User: My target is a DUF1934 domain-containing protein from Staphylococcaceae, and my binder is a nanobody.

Target sequence: MDKKETMYRINQVVDMNGERKRYEQTVTAEVLERKDRYLRYTEQLDDYEIDVVMRVGDDFIKIQRRGIINMNFHFQQGETTDTFYESPAGKHHFRINTIVLDIGEVAIEIRYELYDHNGKLGDYHYKIRKVG

Starting nanobody: QVQLVETGGGLVQPGGSLKLSCAASGSSLSGYDVGWYRQAPGKQRELVATMTYSGGIYSEDSVKGRFTISRDNAKNTVYLQMNSLKPEDTAVYYCNAGNPFNPLDRYWGQGTQVTVSS

This is the structural model for those sequences.
Amino acid sequence: MDKKETMYRINQVVDMNGERKRYEQTVTAEVLERKDRYLRYTEQLDDYEIDVVMRVGDDFIKIQRRGIINMNFHFQQGETTDTFYESPAGKHHFRINTIVLDIGEVAIEIRYELYDHNGKLGDYHYKIRKVG
Amino acid sequence: QVQLVETGGGLVQPGGSLKLSCAASGSSLSGYDVGWYRQAPGKQRELVATMTYSGGIYSEDSVKGRFTISRDNAKNTVYLQMNSLKPEDTAVYYCNAGNPFNPLDRYWGQGTQVTVSS
């Protein structure tokens, strides 16, 4: 039973439509260590809370978001994976091509490309690191 | 970073029509889900119509068949065509844009008033 709460800083860089955007948030996650590491935290979307579970395996990361939006991300080094997104606006089918997946004890870094049926939508850089 | 400005509101008689526009600046709306919401006095903000970045459309039952959402990515603008307007459509209408892959990448306009009155 290795549950504890830990603060993480999440940084994202999104390159889309010729524009680079940066996002930062701090979350307090419940961390459970088993064969895989699980981080559970919430995200605020307008007036709604979104429950997030990140599963960190040896060579993959899966992120589930549930609430007014539902989505599943699967990051696997050098692989293109399917993801599905549901919201009141509708359903989406995306593909994620994971370019870099660096999994460490205190920091995780993911670089990936996002695709739909018409082609590439953008480039993403996701970093989450333990604070303190 | 993205600014949304709604225009086209006003006073209209029951049965009339209005077309709202939402111009975006600072970034392209390509890749964003867009939508129109409204808030009547003393009520919570409610969804009216949405369009996914790929063109999927949803409209609330109360406006289905009367309101049509559309977008023109070349003009970076979202529209709401409102026909057969009723007094209960009176509200401030807000434009929204959201990146389905990043909850923090969401933007609201300041709103435009629509008043349907005899």
């Amino acid at each position: 039973m290795d549950k504890k709460e830990t603060m993480y800083r999440i940084n994202q860089v999104v390159d889309m439509n010729g524009e680079r955007k940066r996002y930062e948030q701090t979350v307090t996650a419940e961390v459970l260590e088993r064969k895989d590491r699980y981080l559970r935290y919430t995200e605020q979307l307008d007036d709604y809370e979104i429950d997030v579970v990140m599963r960190v395996g040896d060579d993959f990361i899966k992120i589930q978001r549930r609430g007014i939006i539902n989505m599943n991300f699967h990051f696997q080094q050098g692989e293109t994976t399917d993801t599905f997104y549901e919201s009141p606006a509708g359903k989406h089918h995306f593909r994620i091509n994971t370019i870099v997946l660096d999994i460490g004890e205190v920091a995780i870094e993911i670089r990936y490309e996002l695709y739909d049926h018409n082609g590439k939508l953008g480039d993403y850089h996701y970093k989450i690191r333990k604070v303190g | 970073q993205v600014q949304l400005v709604e225009t086209g509101g006003g006073l209209v008689q029951p049965g009339g029509s209005l077309k709202l526009s939402c111009a975006a600046s600072g970034s392209s709306l390509s890749g964003y889900d867009v939508g129109w919401y409204r808030q009547a006095p003393g009520k919570q903000r409610e969804l009216v119509a949405t369009m996914t970045y790929s063109g999927g459309i949803y409209s609330e039952d109360s406006v289905k068949g009367r309101f049509t959402i559309s977008r023109d990515n070349a003009k970076n603008t979202v529209y709401l065509q409102m026909n057969s307007l009723k007094p209960e459509d009176t509200a401030v209408y807000y434009c929204n844009a959201g990146n389905p892959f990043n909850p923090l990448d969401r933007y609201w306009g300041q709103g435009t008033q629509v008043t349907v009155s005899s």

Where do they meet?

Reply: The site lies mostly on the target's strands. The binder's CDR1 sits by target Asn17 and Lys21, and CDR2 by target Ala89 and His92. CDR3 reaches a hydrophobic patch around target Phe94 and Leu114, as well as target Tyr23 and Asp46. All structures and outcomes here are computed predictions, not measurements. Numbering runs sequentially along each chain, without an antibody scheme.

User: Does D33A+T52Q weaken or strengthen the binder's grip?

Reply: It is predicted to weaken it, so the starting design stays. Binder Asp33 and Thr52 both rest against target Ala89, and Asp33 hydrogen-bonds to target His92. Alanine cannot make that bond and glutamine needs more room, but the mutant has no reliable pose to show which matters.

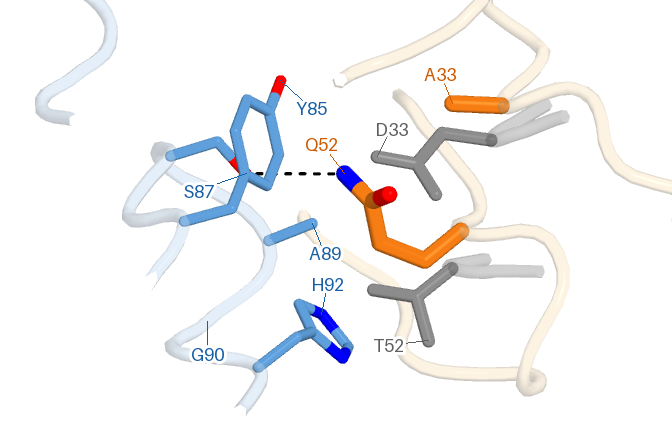
D33A+T52Q near target Tyr85, Ala89 and His92, with old side chains gray, new ones orange and target residues blue. In every panel, a dashed line is a polar contact in that particular model; only those that persist from model to model count as bonds in the text.

User: Is the nanobody a worse binder after L104I+D105E?

Reply: Yes, it is predicted to bind worse. Binder Leu104 lies against target Tyr23 and Gln25, while binder Asp105 forms a salt bridge with target Lys21 and a hydrogen bond with Tyr23. The mutant cannot be placed confidently. Both substitutions preserve chemical character, so shape or reach may matter.

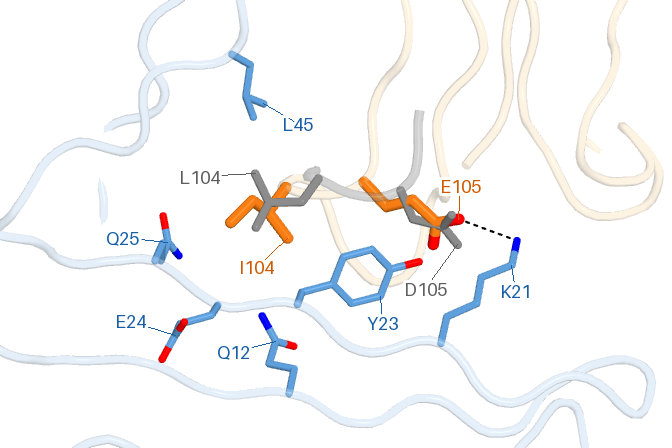
L104I+D105E near target Lys21, Tyr23 and Gln25.

User: Were the binder to carry S28T, how would it fare?

Reply: Likely on par with the starting design, which is kept. In CDR1, Ser28 only grazes target Asn17 and Glu19. Threonine, a methyl group larger, settles against Asn17 without evident benefit.

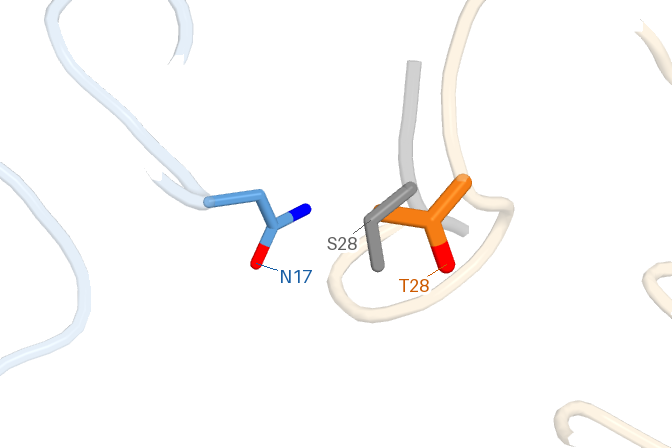
S28T beside target Asn17.

User: Is S54L+N102A an improvement or a regression?

Reply: A large predicted improvement, making it the best design so far. In CDR2, Leu54 packs against target His92, which serine hardly reaches. In CDR3, Ala102 gives up asparagine's contact with target Tyr23 and just brushes target Gln12, Val14 and Tyr124. Hydrogen bonds appear from binder Asp33, Thr52 and Asn99 to target Tyr85, His92 and Tyr124 respectively, though some packing elsewhere is lost. The loops may seat better, but neither substitution can be credited alone.

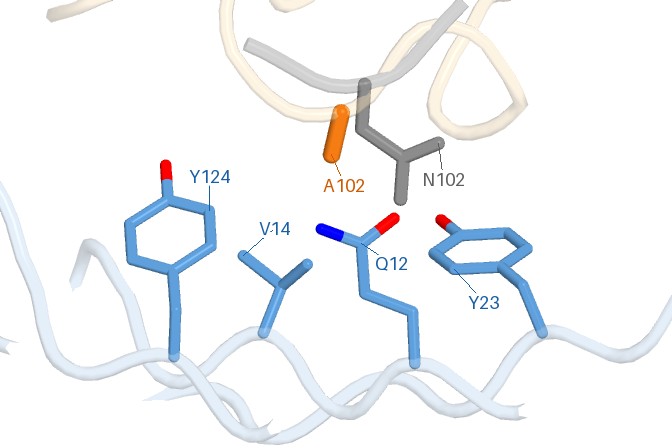
N102A among target Gln12, Val14, Tyr23 and Tyr124.

User: Is the interaction likely to be reinforced by S28L+R106Y?

Reply: No, it is predicted to be severely undermined. Binder Ser28 now touches target Asn17 and makes a backbone hydrogen bond with it, and binder Arg106 forms a salt bridge with target Asp46. No dependable pose emerges. Losing the charge is a plausible cause, though leucine's bulk could contribute.

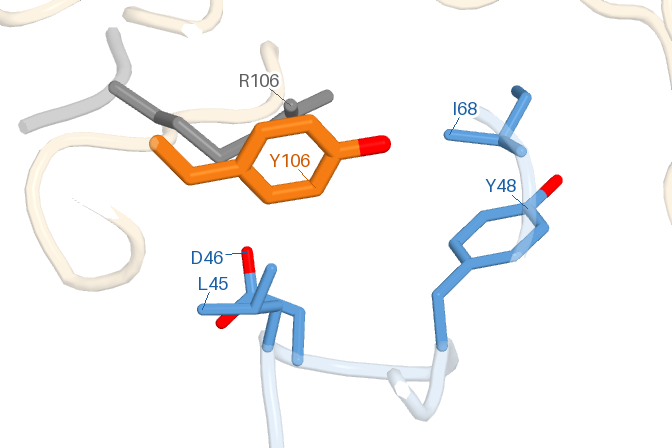
R106Y near target Leu45, Asp46 and Ile68.

User: Is D105G harmful or helpful?

Reply: Very harmful, by the prediction. Glycine removes the carboxylate that links binder Asp105 to target Lys21 and Tyr23, and may also loosen CDR3. That is an inference, since the mutant's placement is uncertain.

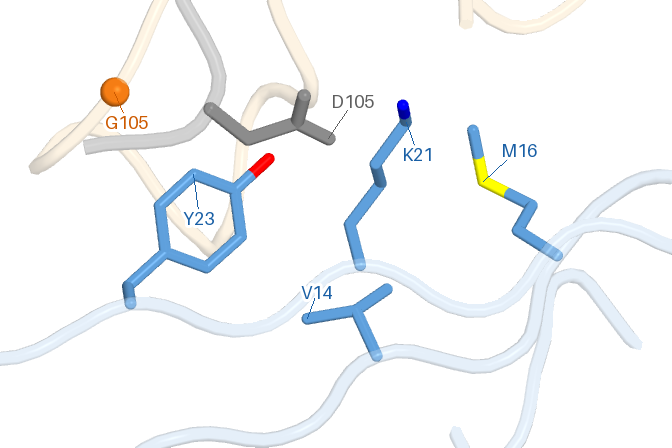
D105G near target Lys21 and Tyr23.

User: Does N99F weaken or strengthen the grip?

Reply: It greatly weakens the predicted grip. In CDR3, Asn99 hydrogen-bonds to target Tyr124. Phenylalanine cannot do so and may crowd the site, although there is no trustworthy pose to confirm that.

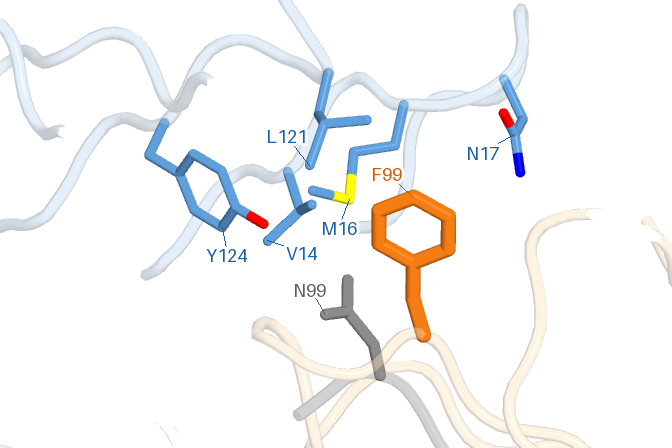
N99F near target Met16, Leu121 and Tyr124.

User: Is the binder worse after P103T+L104A than the best design so far?

Reply: No, it is predicted to bind better, and both substitutions are carried forward. Binder Pro103 lies against target Leu45 and Arg65; threonine keeps the Leu45 contact and adds a hydrogen bond to target Glu43, which proline cannot donate. Binder Ala104 retains target Tyr23 but gives up target Gln25 and Leu45, while binder Arg106 gains packing against target Leu45 and Asp46. The new bond, the smaller side chain or both could be responsible.

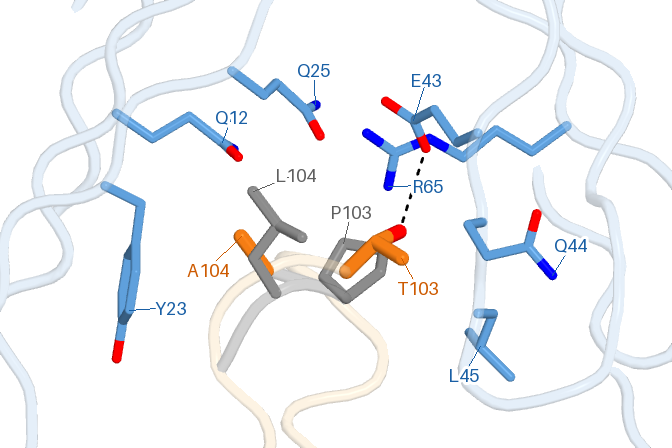
P103T+L104A near target Tyr23, Glu43, Leu45 and Arg65.

User: How would the binder fare with R106F?

Reply: Likely far worse than the best design so far. Phenylalanine finds hydrophobic partners in target Leu45, Ile68 and Ile69, but forfeits arginine's salt bridge to target Asp46. CDR1 also loses contacts with target Met16 and Asn17. Nonpolar packing seems a poor replacement for the charge pair.

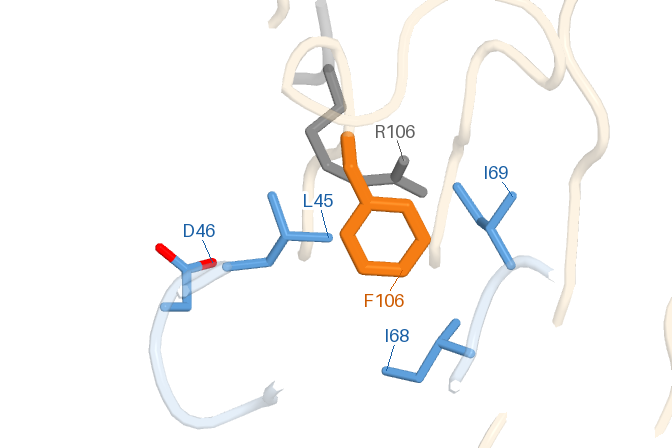
R106F beside target Leu45, Asp46, Ile68 and Ile69.

User: Is Y32D+D33E an improvement or a regression?

Reply: A large predicted regression. Binder Tyr32 rests on target Met16 and hydrogen-bonds to target Lys21; aspartate makes a salt bridge to Lys21 but leaves Met16. Binder Glu33 keeps aspartate's contacts with target Tyr85, while binder Ser28 shifts from target Asn17 to Glu19 and Lys21. Losing the ring and rearranging CDR1 may outweigh the new bridge, but neither substitution is isolated.

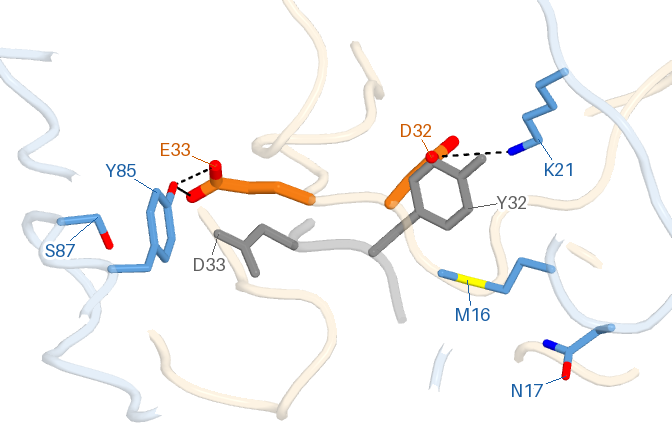
Y32D+D33E near target Met16, Lys21 and Tyr85.

User: Is G26D likely to reinforce the interaction?

Reply: No, it is expected to leave it much as it is, and is not kept. Binder position 26 only skims target Glu19 as either residue. The backbone hydrogen bond between binder Ser28 and target Asn17 disappears at no evident cost.

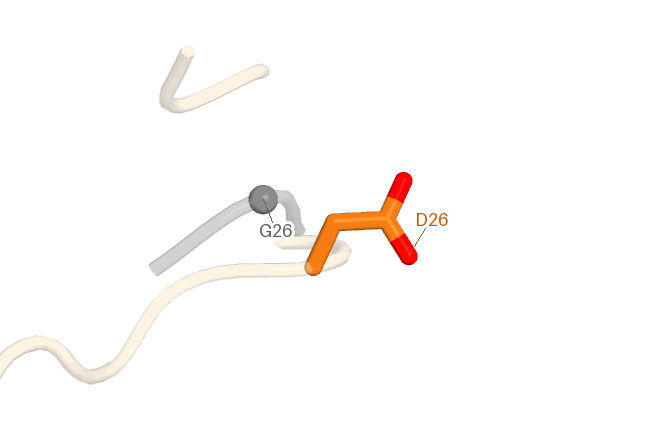
G26D, with no target residue close enough to draw.

User: Is F101L+A104V harmful or helpful?

Reply: Very harmful, according to the prediction. Binder Phe101 nestles among target Met71, Phe94, Leu114, Leu121 and Tyr124, and leucine no longer reaches Leu121 or Tyr124. Binder Val104 touches target Tyr23 just as alanine does. An underfilled hydrophobic patch is a reasonable explanation, though valine may share the blame.

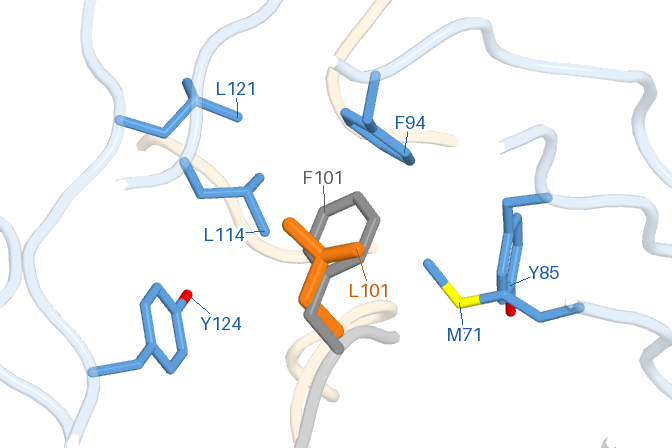
F101L among target Met71, Phe94, Leu114, Leu121 and Tyr124.

User: Does Y53L weaken or strengthen the grip?

Reply: It strengthens the predicted grip and joins the best design so far. Binder Tyr53 contacts target Tyr85 and Leu121 and hydrogen-bonds to target Asp116. Leucine keeps Tyr85 and trades the others for target Phe94. Binder Leu54 now also reaches Phe94, and binder Phe101 exchanges target Leu121 for Phe73. A compact nonpolar side chain seems to suit this aromatic surface well enough to offset the lost bond.

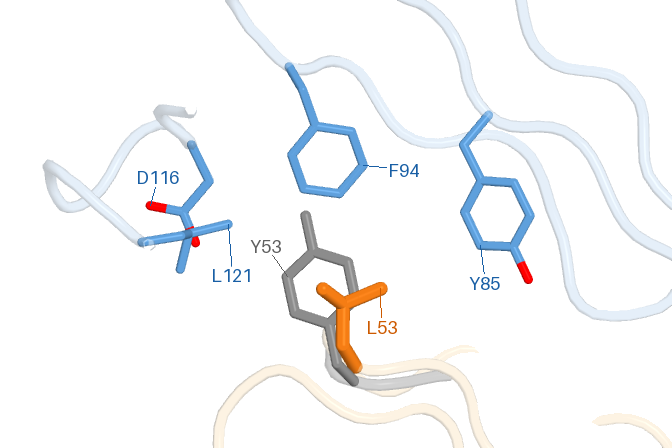
Y53L near target Tyr85, Phe94, Asp116 and Leu121.

User: Is the binder worse after T103S?

Reply: No, it is predicted to bind about the same, so threonine stays. In the best design so far, binder Thr103 leans on target Leu45 without its earlier hydrogen bond to target Glu43. Serine makes that bond but loses the packing, apparently an even trade.

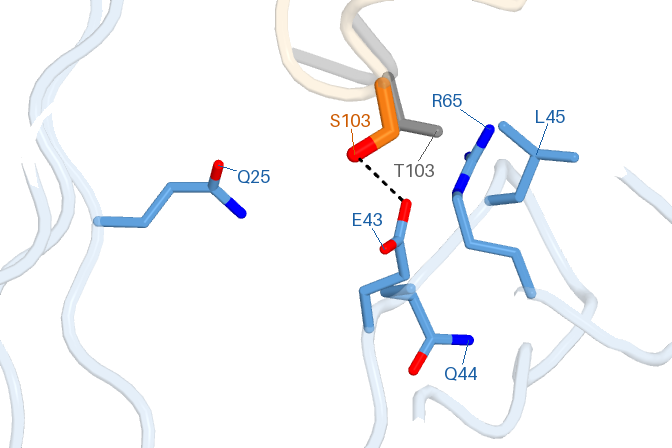
T103S near target Glu43 and Leu45.

User: Were the binder to carry L54Y+I57T, how would it fare?

Reply: Likely worse than the best design so far. Binder Leu54 sits against target His92, Phe94 and Asp116; tyrosine adds a hydrogen bond to Asp116 but loses Phe94. Binder position 57 scarcely meets target Ala89 either way. The lost Phe94 contact is a plausible cause, though the pairing leaves that open.

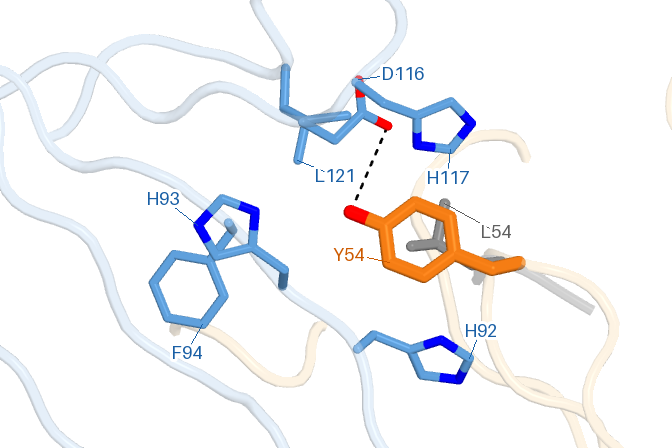
L54Y near target His92, Phe94 and Asp116.

User: Is L54I+G56L an improvement or a regression?

Reply: A large predicted regression. Binder Ile54 keeps target His92 but loses target Phe94 and Asp116. Binder Leu56 presses on target Ala89, which glycine only grazes. Isoleucine's branching near the backbone may fit poorly, or CDR2 may need glycine's flexibility.

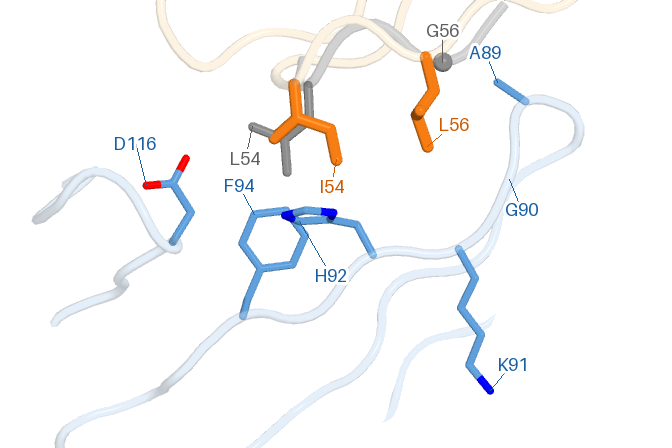
L54I+G56L near target Ala89, His92, Phe94 and Asp116.

User: Is the interaction likely to be reinforced by S27Y+F101M?

Reply: No, it is expected to be undermined. Binder Tyr27 lies against target Glu19 and Lys21, which serine by now hardly reaches. Binder Met101 keeps target Met71, Phe73, Leu114 and Tyr124 but loses Phe94. A flexible chain may replace the ring imperfectly, although Tyr27 could also contribute.

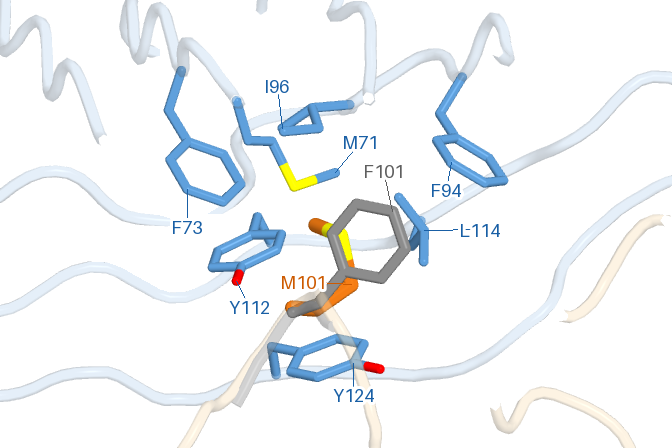
F101M among target Met71, Phe73, Phe94, Leu114 and Tyr124.

User: Which design is best overall?

Reply: The one carrying Y53L+S54L+N102A+P103T+L104A. It is predicted to bind far better than the start, with a confidently modelled interface.

Final sequence: QVQLVETGGGLVQPGGSLKLSCAASGSSLSGYDVGWYRQAPGKQRELVATMTLLGGIYSEDSVKGRFTISRDNAKNTVYLQMNSLKPEDTAVYYCNAGNPFATADRYWGQGTQVTVSS

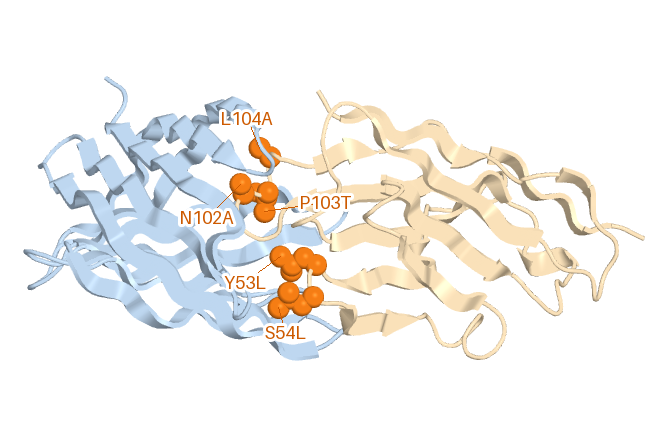
The whole final complex, with the target pale blue, the binder pale orange and side chains that differ from the start as orange spheres.

User: What does this target want from a binder?

Reply: The predictions favor a hydrophobic center, with binder Leu53, Leu54 and Phe101 gathered around target Phe94. Around it they favor specific polar partners: binder Asp105 for target Lys21 and Tyr23, binder Arg106 for target Asp46, and binder Asn99 for target Tyr124. Single substitutions support those polar residues and Leu53. Support for binder Leu54, Phe101, an aromatic Tyr32 and small alanines at 102 and 104 comes only from paired changes.

Avoid stripping the charge from binder positions 105 or 106, or putting a bulky nonpolar ring at 99. More tentatively, avoid replacing the rings at 32 and 101, or disturbing Asp33, Leu54 and Gly56. Modest changes at binder positions 26, 28 and 103 appear tolerated but bring no predicted gain on their own.